Student: The target is a bacterial putative pterin-4-alpha-carbinolamine dehydratase: MSLAAKTCVPCKGGVDPLSRADAERYLSEIPGWQLSEDGRRIQREYKFKNFVQALAFVNKVGGLAEQEAHHPEIRFGWGHAQIELWTHKINGLHENDFIVAAKIDQPD

The starting binder is a nanobody: EVQLVESGGGLVQAGGSLRLSCAASGFTDDYADDYWYRQAPGKQRVVVASINSDDTPAYSNSVKGRFTISRDNAKNTVYLQMNSLKPEDTAVYYCARKTFLTTGPKWHWGQGTQVTVSS

The predicted pose of the binder on its target:
């Protein structure tokens, strides 16, 4: 089952974050996403012609995040957006982070 | 009318090379991300390579070091150079382009080209 076909599950406290090795295995399924230096976050940047295109993209990401009940940090402006994912309860990466990342890049 | 057309597929022996081309026409977008996907018999379609709007490539682990994605903007063509081919690379290969509209991202697909790697 591909990452994009999975559904996020609530992350309970006490679960260890993914190791860097496990995170990198997930990352291979979502080319274009980058692991942070400390291995606790993933992020991707997107470019657009203007602000309206960036806003439309951000709104689509927001709707997807609401459906999965798992939310990124989003920074955007004229011609760009950065999407950052991690699981706050464990201060690190969980499979959910990669599921949302895969869905953001999944064709309809 | 936008269109993506793949070419360059075929039958090749293991260890061989192929170069796929994806000719894009009718696109007027300034920024697009281009992709190669593949679908092996009985399997889901998966991404193997991408090249973003700033020409940064990325690869799945299964093809890293063997495949190279590139783009010639003057010819509106995306390429996939496939070296050291293995039987498990046998699949239909699809070119895809993600463009960004005022209403959100939009995906475009080619019809695919068959790659068969014999042992």
């Amino acid at each position: 089952m591909s990452l994009a076909a999975k559904t996020c599950v609530p992350c309970k406290g006490g679960v260890d974050p993914l190791s860097r090795a496990d995170a990198e295995r997930y990352l291979s399924e979502i080319p274009g996403w980058q692991l942070s230096e400390d291995g606790r976050r993933i992020q991707r940047e997107y470019k657009f012609k203007n602000f309206v295109q960036a806003l439309a993209f951000v709104n689509k990401v927001g709707g997807l995040a609401e459906q999965e009940a798992h939310h990124p940090e989003i920074r955007f402006g004229w011609g760009h957006a950065q999407i950052e994912l991690w699981t706050h309860k464990i201060n690190g990466l969980h499979e959910n982070d990669f599921i949302v990342a895969a869905k953001i890049d999944q064709p309809d | 009318e936008v269109q993506l057309v793949e070419s360059g597929g075929g039958l090749v022996q293991a260890g061989g090379s192929l170069r796929l081309s994806c000719a894009a026409s009718g696109f007027t977008d300034d920024y697009a991300d281009d992709y190669w996907y593949r679908q092996a018999p009985g399997k889901q379609r998966v991404v193997v390579a991408s090249i973003n709007s700033d020409d940064t490539p990325a690869y799945s682990n299964s093809v890293k070091g063997r495949f190279t994605i590139s783009r010639d903007n003057a010819k509106n063509t995306v390429y996939l150079q496939m070296n050291s081919l293995k039987p498990e690379d046998t699949a239909v290969y699809y070119c895809a382009r993600k463009t960004f509209l005022t209403t959100g991202p939009k995906w475009h697909w080619g019809q695919g080209t068959q790659v068969t790697v014999s042992s």

Where do they meet?

Tutor: The nanobody's CDR1 lies against target R44 and K47 to K49. CDR3 covers the target helix carrying V52, F57 and K60, and reaches target D105 to P107. CDR2 and the framework add contacts at target S2, S28, P31 and P107. Numbering runs sequentially along each chain, without an antibody scheme. All structures and binding effects here are computed estimates that experiments would have to confirm.

Student: Each round starts from the best design so far. Does Y31R strengthen the binder's hold on the target?

Tutor: No, predicted binding gets weaker. Binder Y31, in CDR1, rests against target K47, F48 and K49. Arginine would put a positive charge beside those lysines, a plausible penalty, but the variant has no reliable modelled placement to confirm it. Y31 stays.

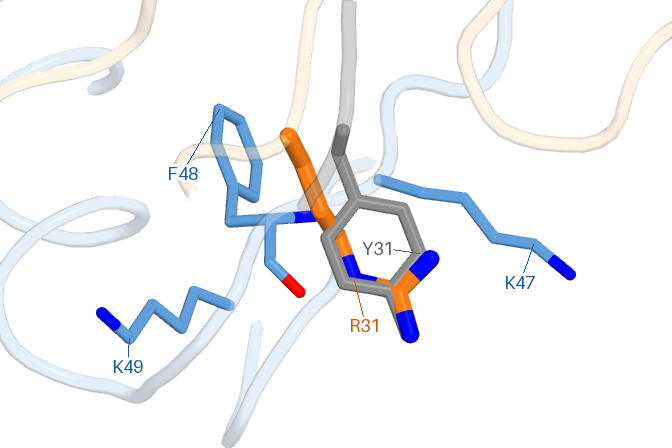
Binder Y31R beside target K47, F48 and K49, with the old side chain gray, the new one orange and target residues blue. These views use one predicted model apiece and draw its polar contacts as dashes; the text counts only contacts that most of the models share.

Student: I'm thinking about G104V. Is it worth it?

Tutor: Probably not; binding is predicted to fall sharply. Binder G104, in CDR3, only grazes target A56. The valine's position is uncertain, but a branched side chain may crowd the helix or prevent a backbone bend that glycine allows.

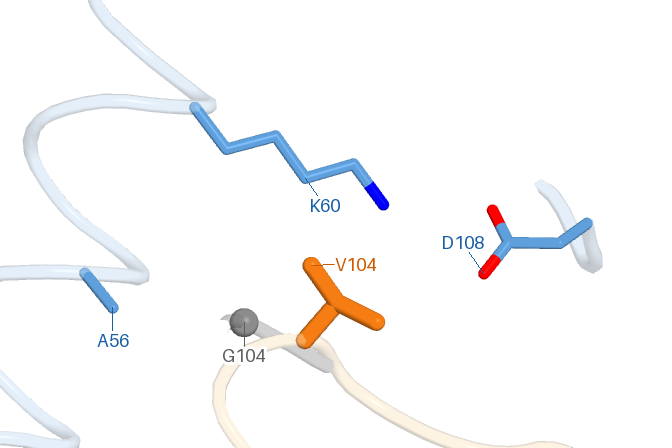
Binder G104V with target A56, K60 and D108.

Student: Does G104A weaken or strengthen the association?

Tutor: It weakens it greatly in the prediction. Again, glycine's light touch on target A56 gives way to an arrangement too uncertain to read. Since even a methyl group is costly, I infer that the loop needs glycine's small size or backbone freedom, and G104 remains.

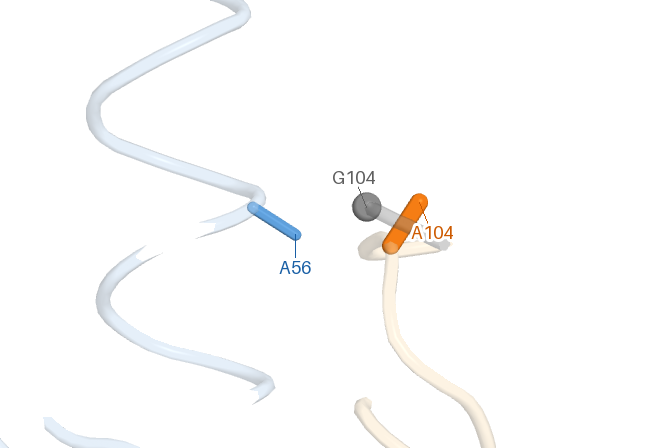
Binder G104A next to target A56.

Student: What would you anticipate from D33E?

Tutor: A large predicted improvement, and E33 is carried forward. In CDR1, both the old aspartate and the new glutamate form a salt bridge with R44 on a target strand. The kind of contact doesn't explain the gain, though glutamate's extra methylene may let the charges meet with less strain.

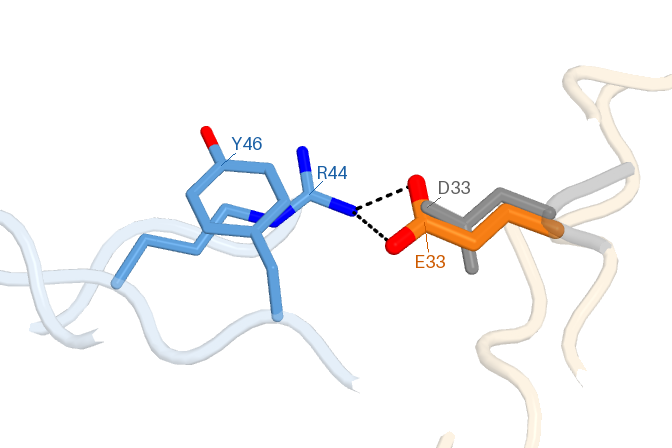
Binder D33E with target R44 and Y46.

Student: Does T102D tighten the hold further?

Tutor: Yes, it strengthens predicted binding, so D102 joins E33. This CDR3 residue leans on target V52 both before and after, leaving the cause unclear. Perhaps the spot suits an aspartate's shape better than a threonine, which branches close to the backbone.

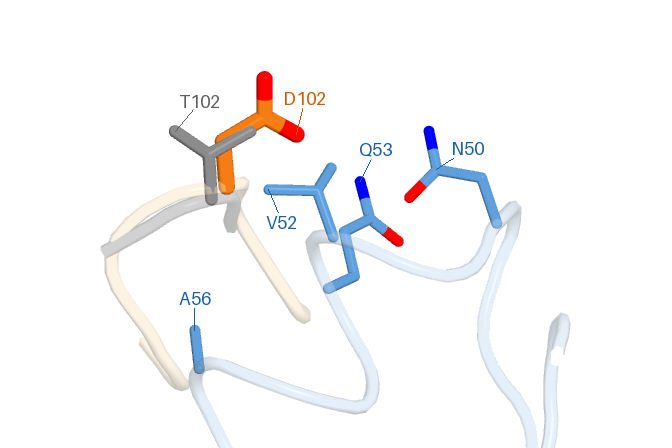
Binder T102D near target N50, V52, Q53 and A56.

Student: Would W107Y be worth making?

Tutor: Probably not; a steep loss of binding is predicted. Binder W107, in CDR3, lies against target Q106 and P107. Tyrosine keeps the P107 contact and hydrogen-bonds to the target D105 backbone, but gives up Q106. Binder N61 also loses its backbone hydrogen bond to target S28. The new polar contact apparently cannot replace the broad tryptophan ring, which stays.

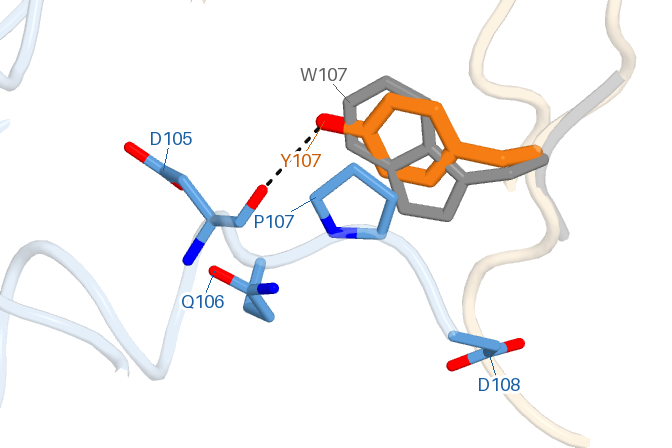
Binder W107Y alongside target D105, Q106, P107 and D108.

Student: Does the P105R variant associate more weakly or more strongly?

Tutor: Far more weakly, by the computed estimate. Binder P105, in CDR3, nestles against target F57 and K60. Arginine cannot be placed with confidence, so any explanation is tentative: it removes a compact ring that restrains the loop, and may bring positive charge near K60.

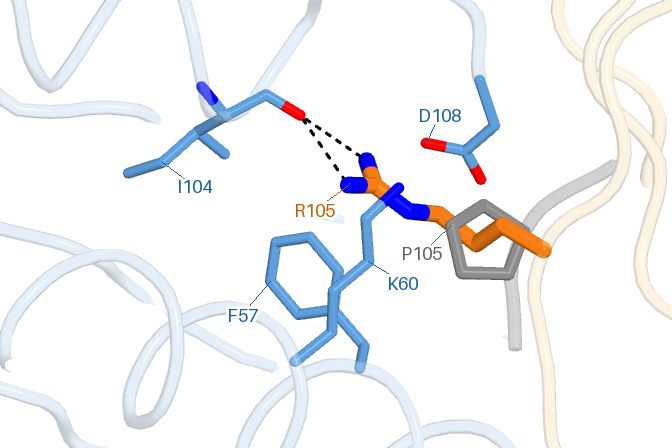
Binder P105R among target F57, K60, I104 and D108.

Student: If you tried E33K, what would you expect?

Tutor: A large decline in predicted binding. The salt bridge to target R44 becomes a close encounter between positive charges. Hydrogen bonds from binder Y35 to target R44 and from binder N61 to target S28 also disappear. Together with D33E, this suggests that the position needs negative charge and enough reach, so E33 is kept.

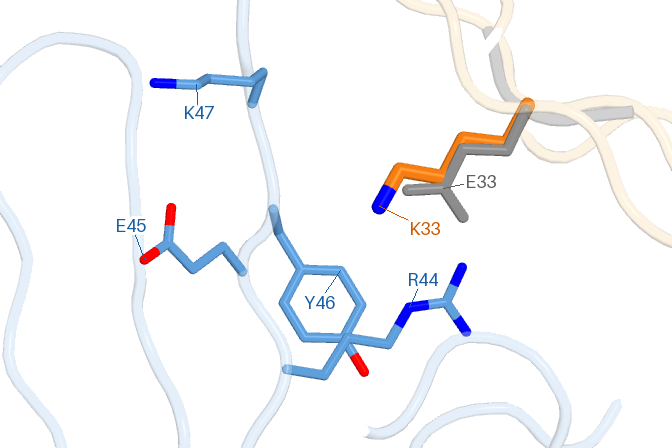
Binder E33K with target R44, E45, Y46 and K47.

Student: Does K98Y give the binder a firmer grip?

Tutor: No, modelled binding gets much weaker. Binder K98, in CDR3, makes a salt bridge with target D105 while sitting near the positive target R44. Tyrosine removes that like-charge pairing and hydrogen-bonds to target K60, but the bridge goes, as does binder N61's hydrogen bond to target S28. Pairing with D105 seems to be worth more than escaping R44.

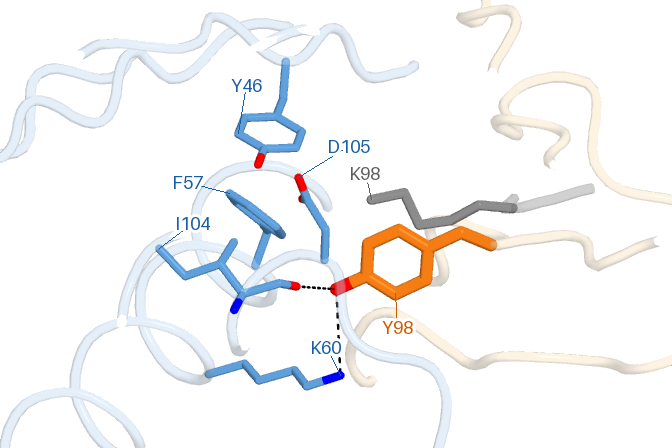
Binder K98Y amid target Y46, F57, K60, I104 and D105.

Student: How about P105T? Is that worthwhile?

Tutor: Probably not; binding is predicted to fall. Threonine forms a hydrogen bond with target K60 in place of proline's packing against target F57 and K60. It costs less than arginine, perhaps because it is closer to proline in size, but both results point to the value of the nonpolar ring.

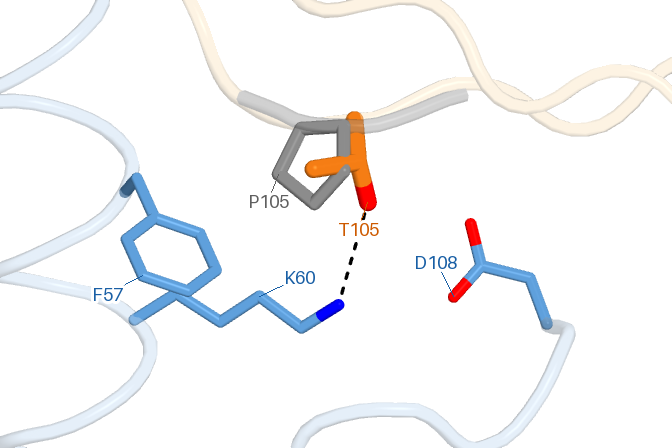
Binder P105T beside target F57, K60 and D108.

Student: Does D102N weaken or strengthen the association?

Tutor: It does neither in the prediction, and D102 stays. Asparagine sits against target V52 just as aspartate does. Because a neutral residue of similar shape does about as well, the earlier gain over threonine probably doesn't depend on negative charge.

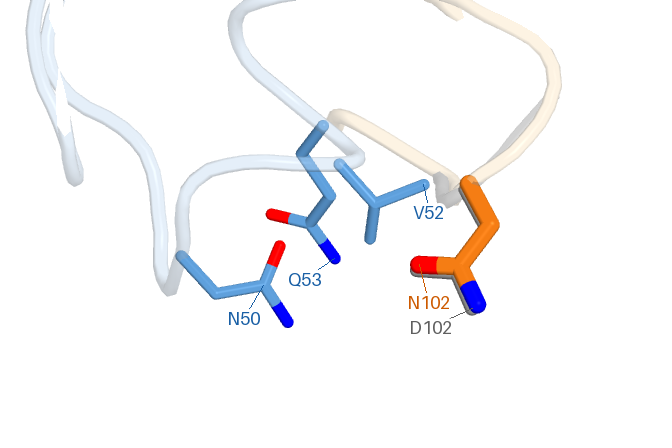
Binder D102N with target N50, V52 and Q53.

Student: What outcome would you anticipate for K98R?

Tutor: An improvement in computed binding, and R98 enters the best design so far. Arginine keeps the salt bridge to target D105, now also presses against that residue, and adds a hydrogen bond to the target I104 backbone. It is still close to target R44. Its flat guanidinium group offers more ways to donate hydrogen bonds than lysine's tip, which likely explains the better fit.

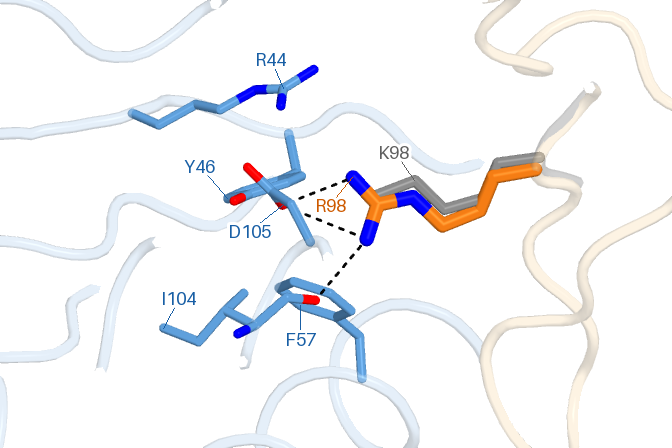
Binder K98R among target R44, Y46, F57, I104 and D105.

Student: Does W107K strengthen how the binder holds on?

Tutor: No, predicted binding becomes far weaker. At this stage, binder W107 covers target Q106 and P107 and hydrogen-bonds to the Q106 backbone. Lysine offers only a hydrogen bond to the target D105 backbone. Binder Y37 and W109 also come away from target P107, and binder Y35 loses its bond to target R44, although binder Q44 gains one to target S2. The tryptophan may hold a whole aromatic cluster around the target proline.

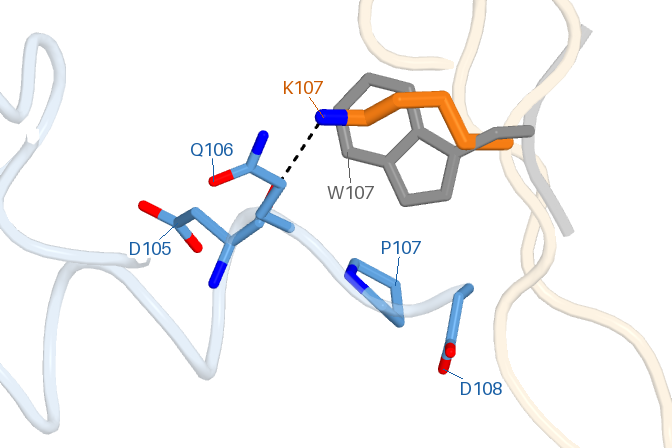
Binder W107K near target D105, Q106, P107 and D108.

Student: I'm considering Y31D. Is it worth it?

Tutor: Probably not; binding is expected to drop. Aspartate still touches target K47 and F48 but loses tyrosine's contact with target K49. An acid might look attractive beside lysines, yet no salt bridge appears. With Y31R also unfavorable, this patch seems to prefer a broad ring to either charge.

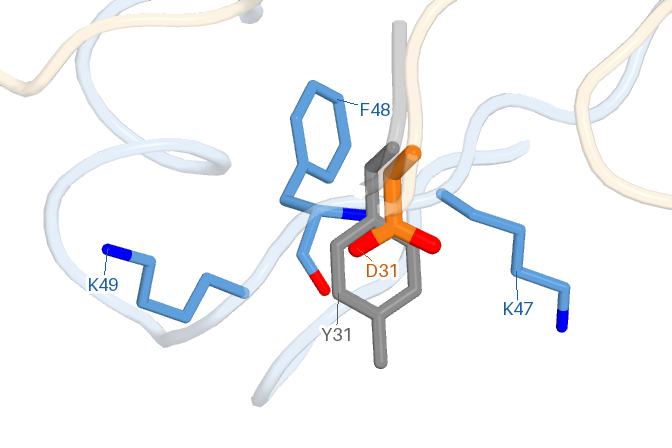
Binder Y31D against target K47, F48 and K49.

Student: Does Y31F make the association weaker or stronger?

Tutor: Neither, as modelled, so Y31 is retained. Phenylalanine preserves the contacts with target K47, F48 and K49, suggesting that the ring matters and the hydroxyl is dispensable. Binder Q44 loses its hydrogen bond to the target S2 backbone without an evident cost.

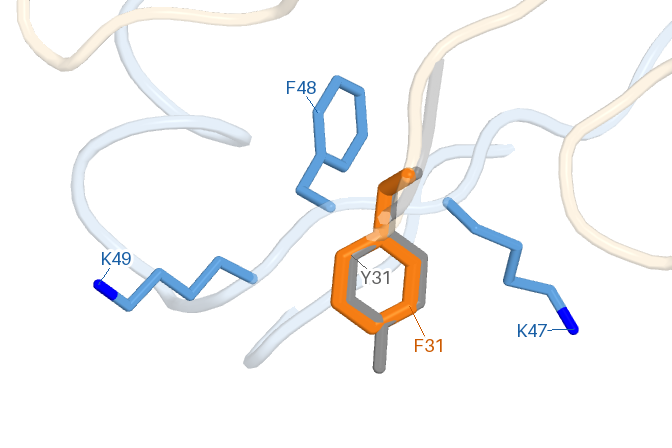
Binder Y31F with target K47, F48 and K49.

Student: If you tried A58V, what would happen to binding?

Tutor: A decline is predicted. Binder A58, in CDR2, sits on target P31. Valine touches both P31 and G32 in that target loop, but the hydrogen bonds from binder Y35 to target R44 and binder N61 to target S28 are lost. The added bulk may nudge the surfaces out of register, so a local gain in contact can cost more elsewhere.

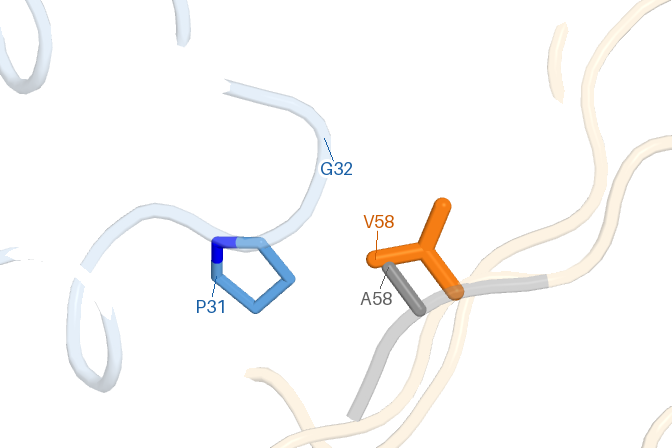
Binder A58V beside target P31 and G32.

Student: Does S53W strengthen the hold?

Tutor: No, predicted binding stays roughly where it was, and the substitution isn't kept. Binder S53, in CDR2, hardly reaches target K47. Tryptophan does settle against it, while binder Q44's hydrogen bond to the target S2 backbone disappears. These changes may offset each other, or both may be unimportant.

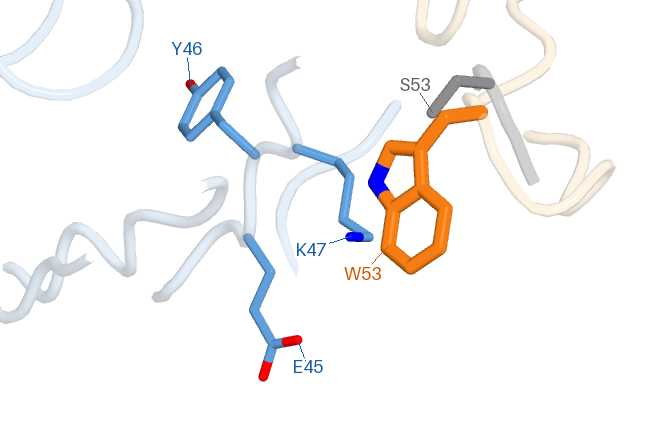
Binder S53W near target E45, Y46 and K47.

Student: Is T103S worth a try?

Tutor: Not for binding; essentially no change is expected. Threonine and serine alike only brush target A56 from CDR3, so threonine's extra methyl group seems to contribute little. T103 stays.

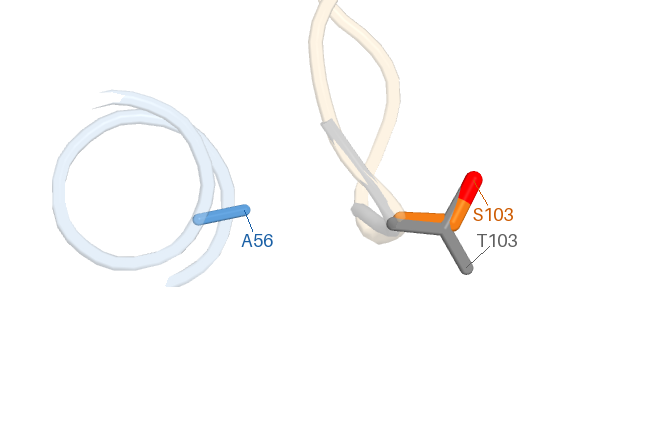
Binder T103S next to target A56.

Student: Does R98Q weaken or strengthen the association?

Tutor: It weakens the predicted association. Glutamine makes no persistent contact with the target, giving up arginine's salt bridge and packing at target D105 and its hydrogen bond to the target I104 backbone. Elsewhere, binder D54 gains packing and a salt bridge with target K47, and binder F100 meets target Y46, but these apparently don't compensate. R98 is kept.

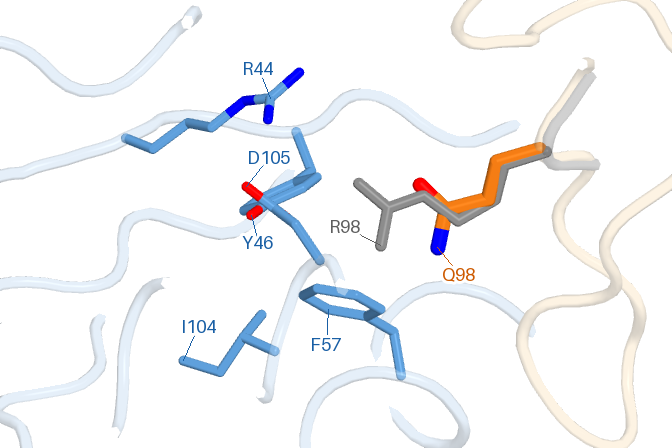
Binder R98Q amid target R44, Y46, F57, I104 and D105.

Student: Which design comes out best overall?

Tutor: The one carrying D33E/K98R/T102D, which has a confidently modelled interface and is predicted to bind far better than the start. Its sequence is: EVQLVESGGGLVQAGGSLRLSCAASGFTDDYAEDYWYRQAPGKQRVVVASINSDDTPAYSNSVKGRFTISRDNAKNTVYLQMNSLKPEDTAVYYCARRTFLDTGPKWHWGQGTQVTVSS

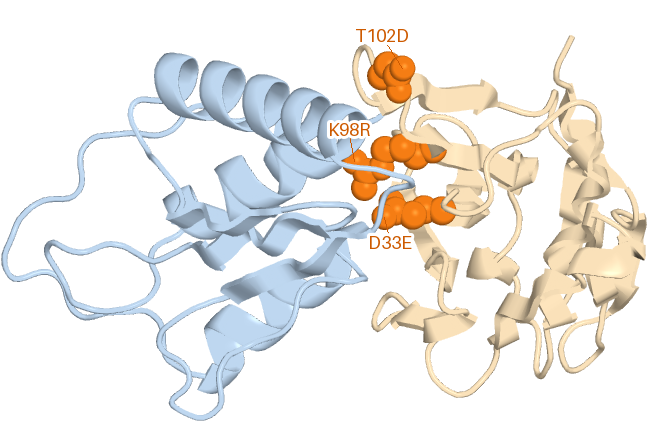
The whole final complex, with the target pale blue, the binder pale orange and the D33E/K98R/T102D side chains as orange spheres.

Student: So what does this target want from a binder?

Tutor: The predictions favor long, matching charged side chains: glutamate at binder 33 for target R44, and arginine at binder 98 for target D105 and the I104 backbone. They also favor rings, with tyrosine or phenylalanine at binder 31 against target K47 to K49, proline at binder 105 against target F57 and K60, and tryptophan at binder 107, joining binder Y37 and W109 around target P107. Binder F100 lies against target F48 and F57, though no substitution tests it.

Elsewhere on the binder, they favor glycine at 104, alanine over valine at 58, and aspartate or asparagine at 102, while 53 and 103 tolerate the substitutions tried. They argue against a positive charge at 33, a neutral residue at 98, a charge replacing the ring at 31, a smaller side chain at 107, losing the proline at 105, and added bulk at 58 or 104.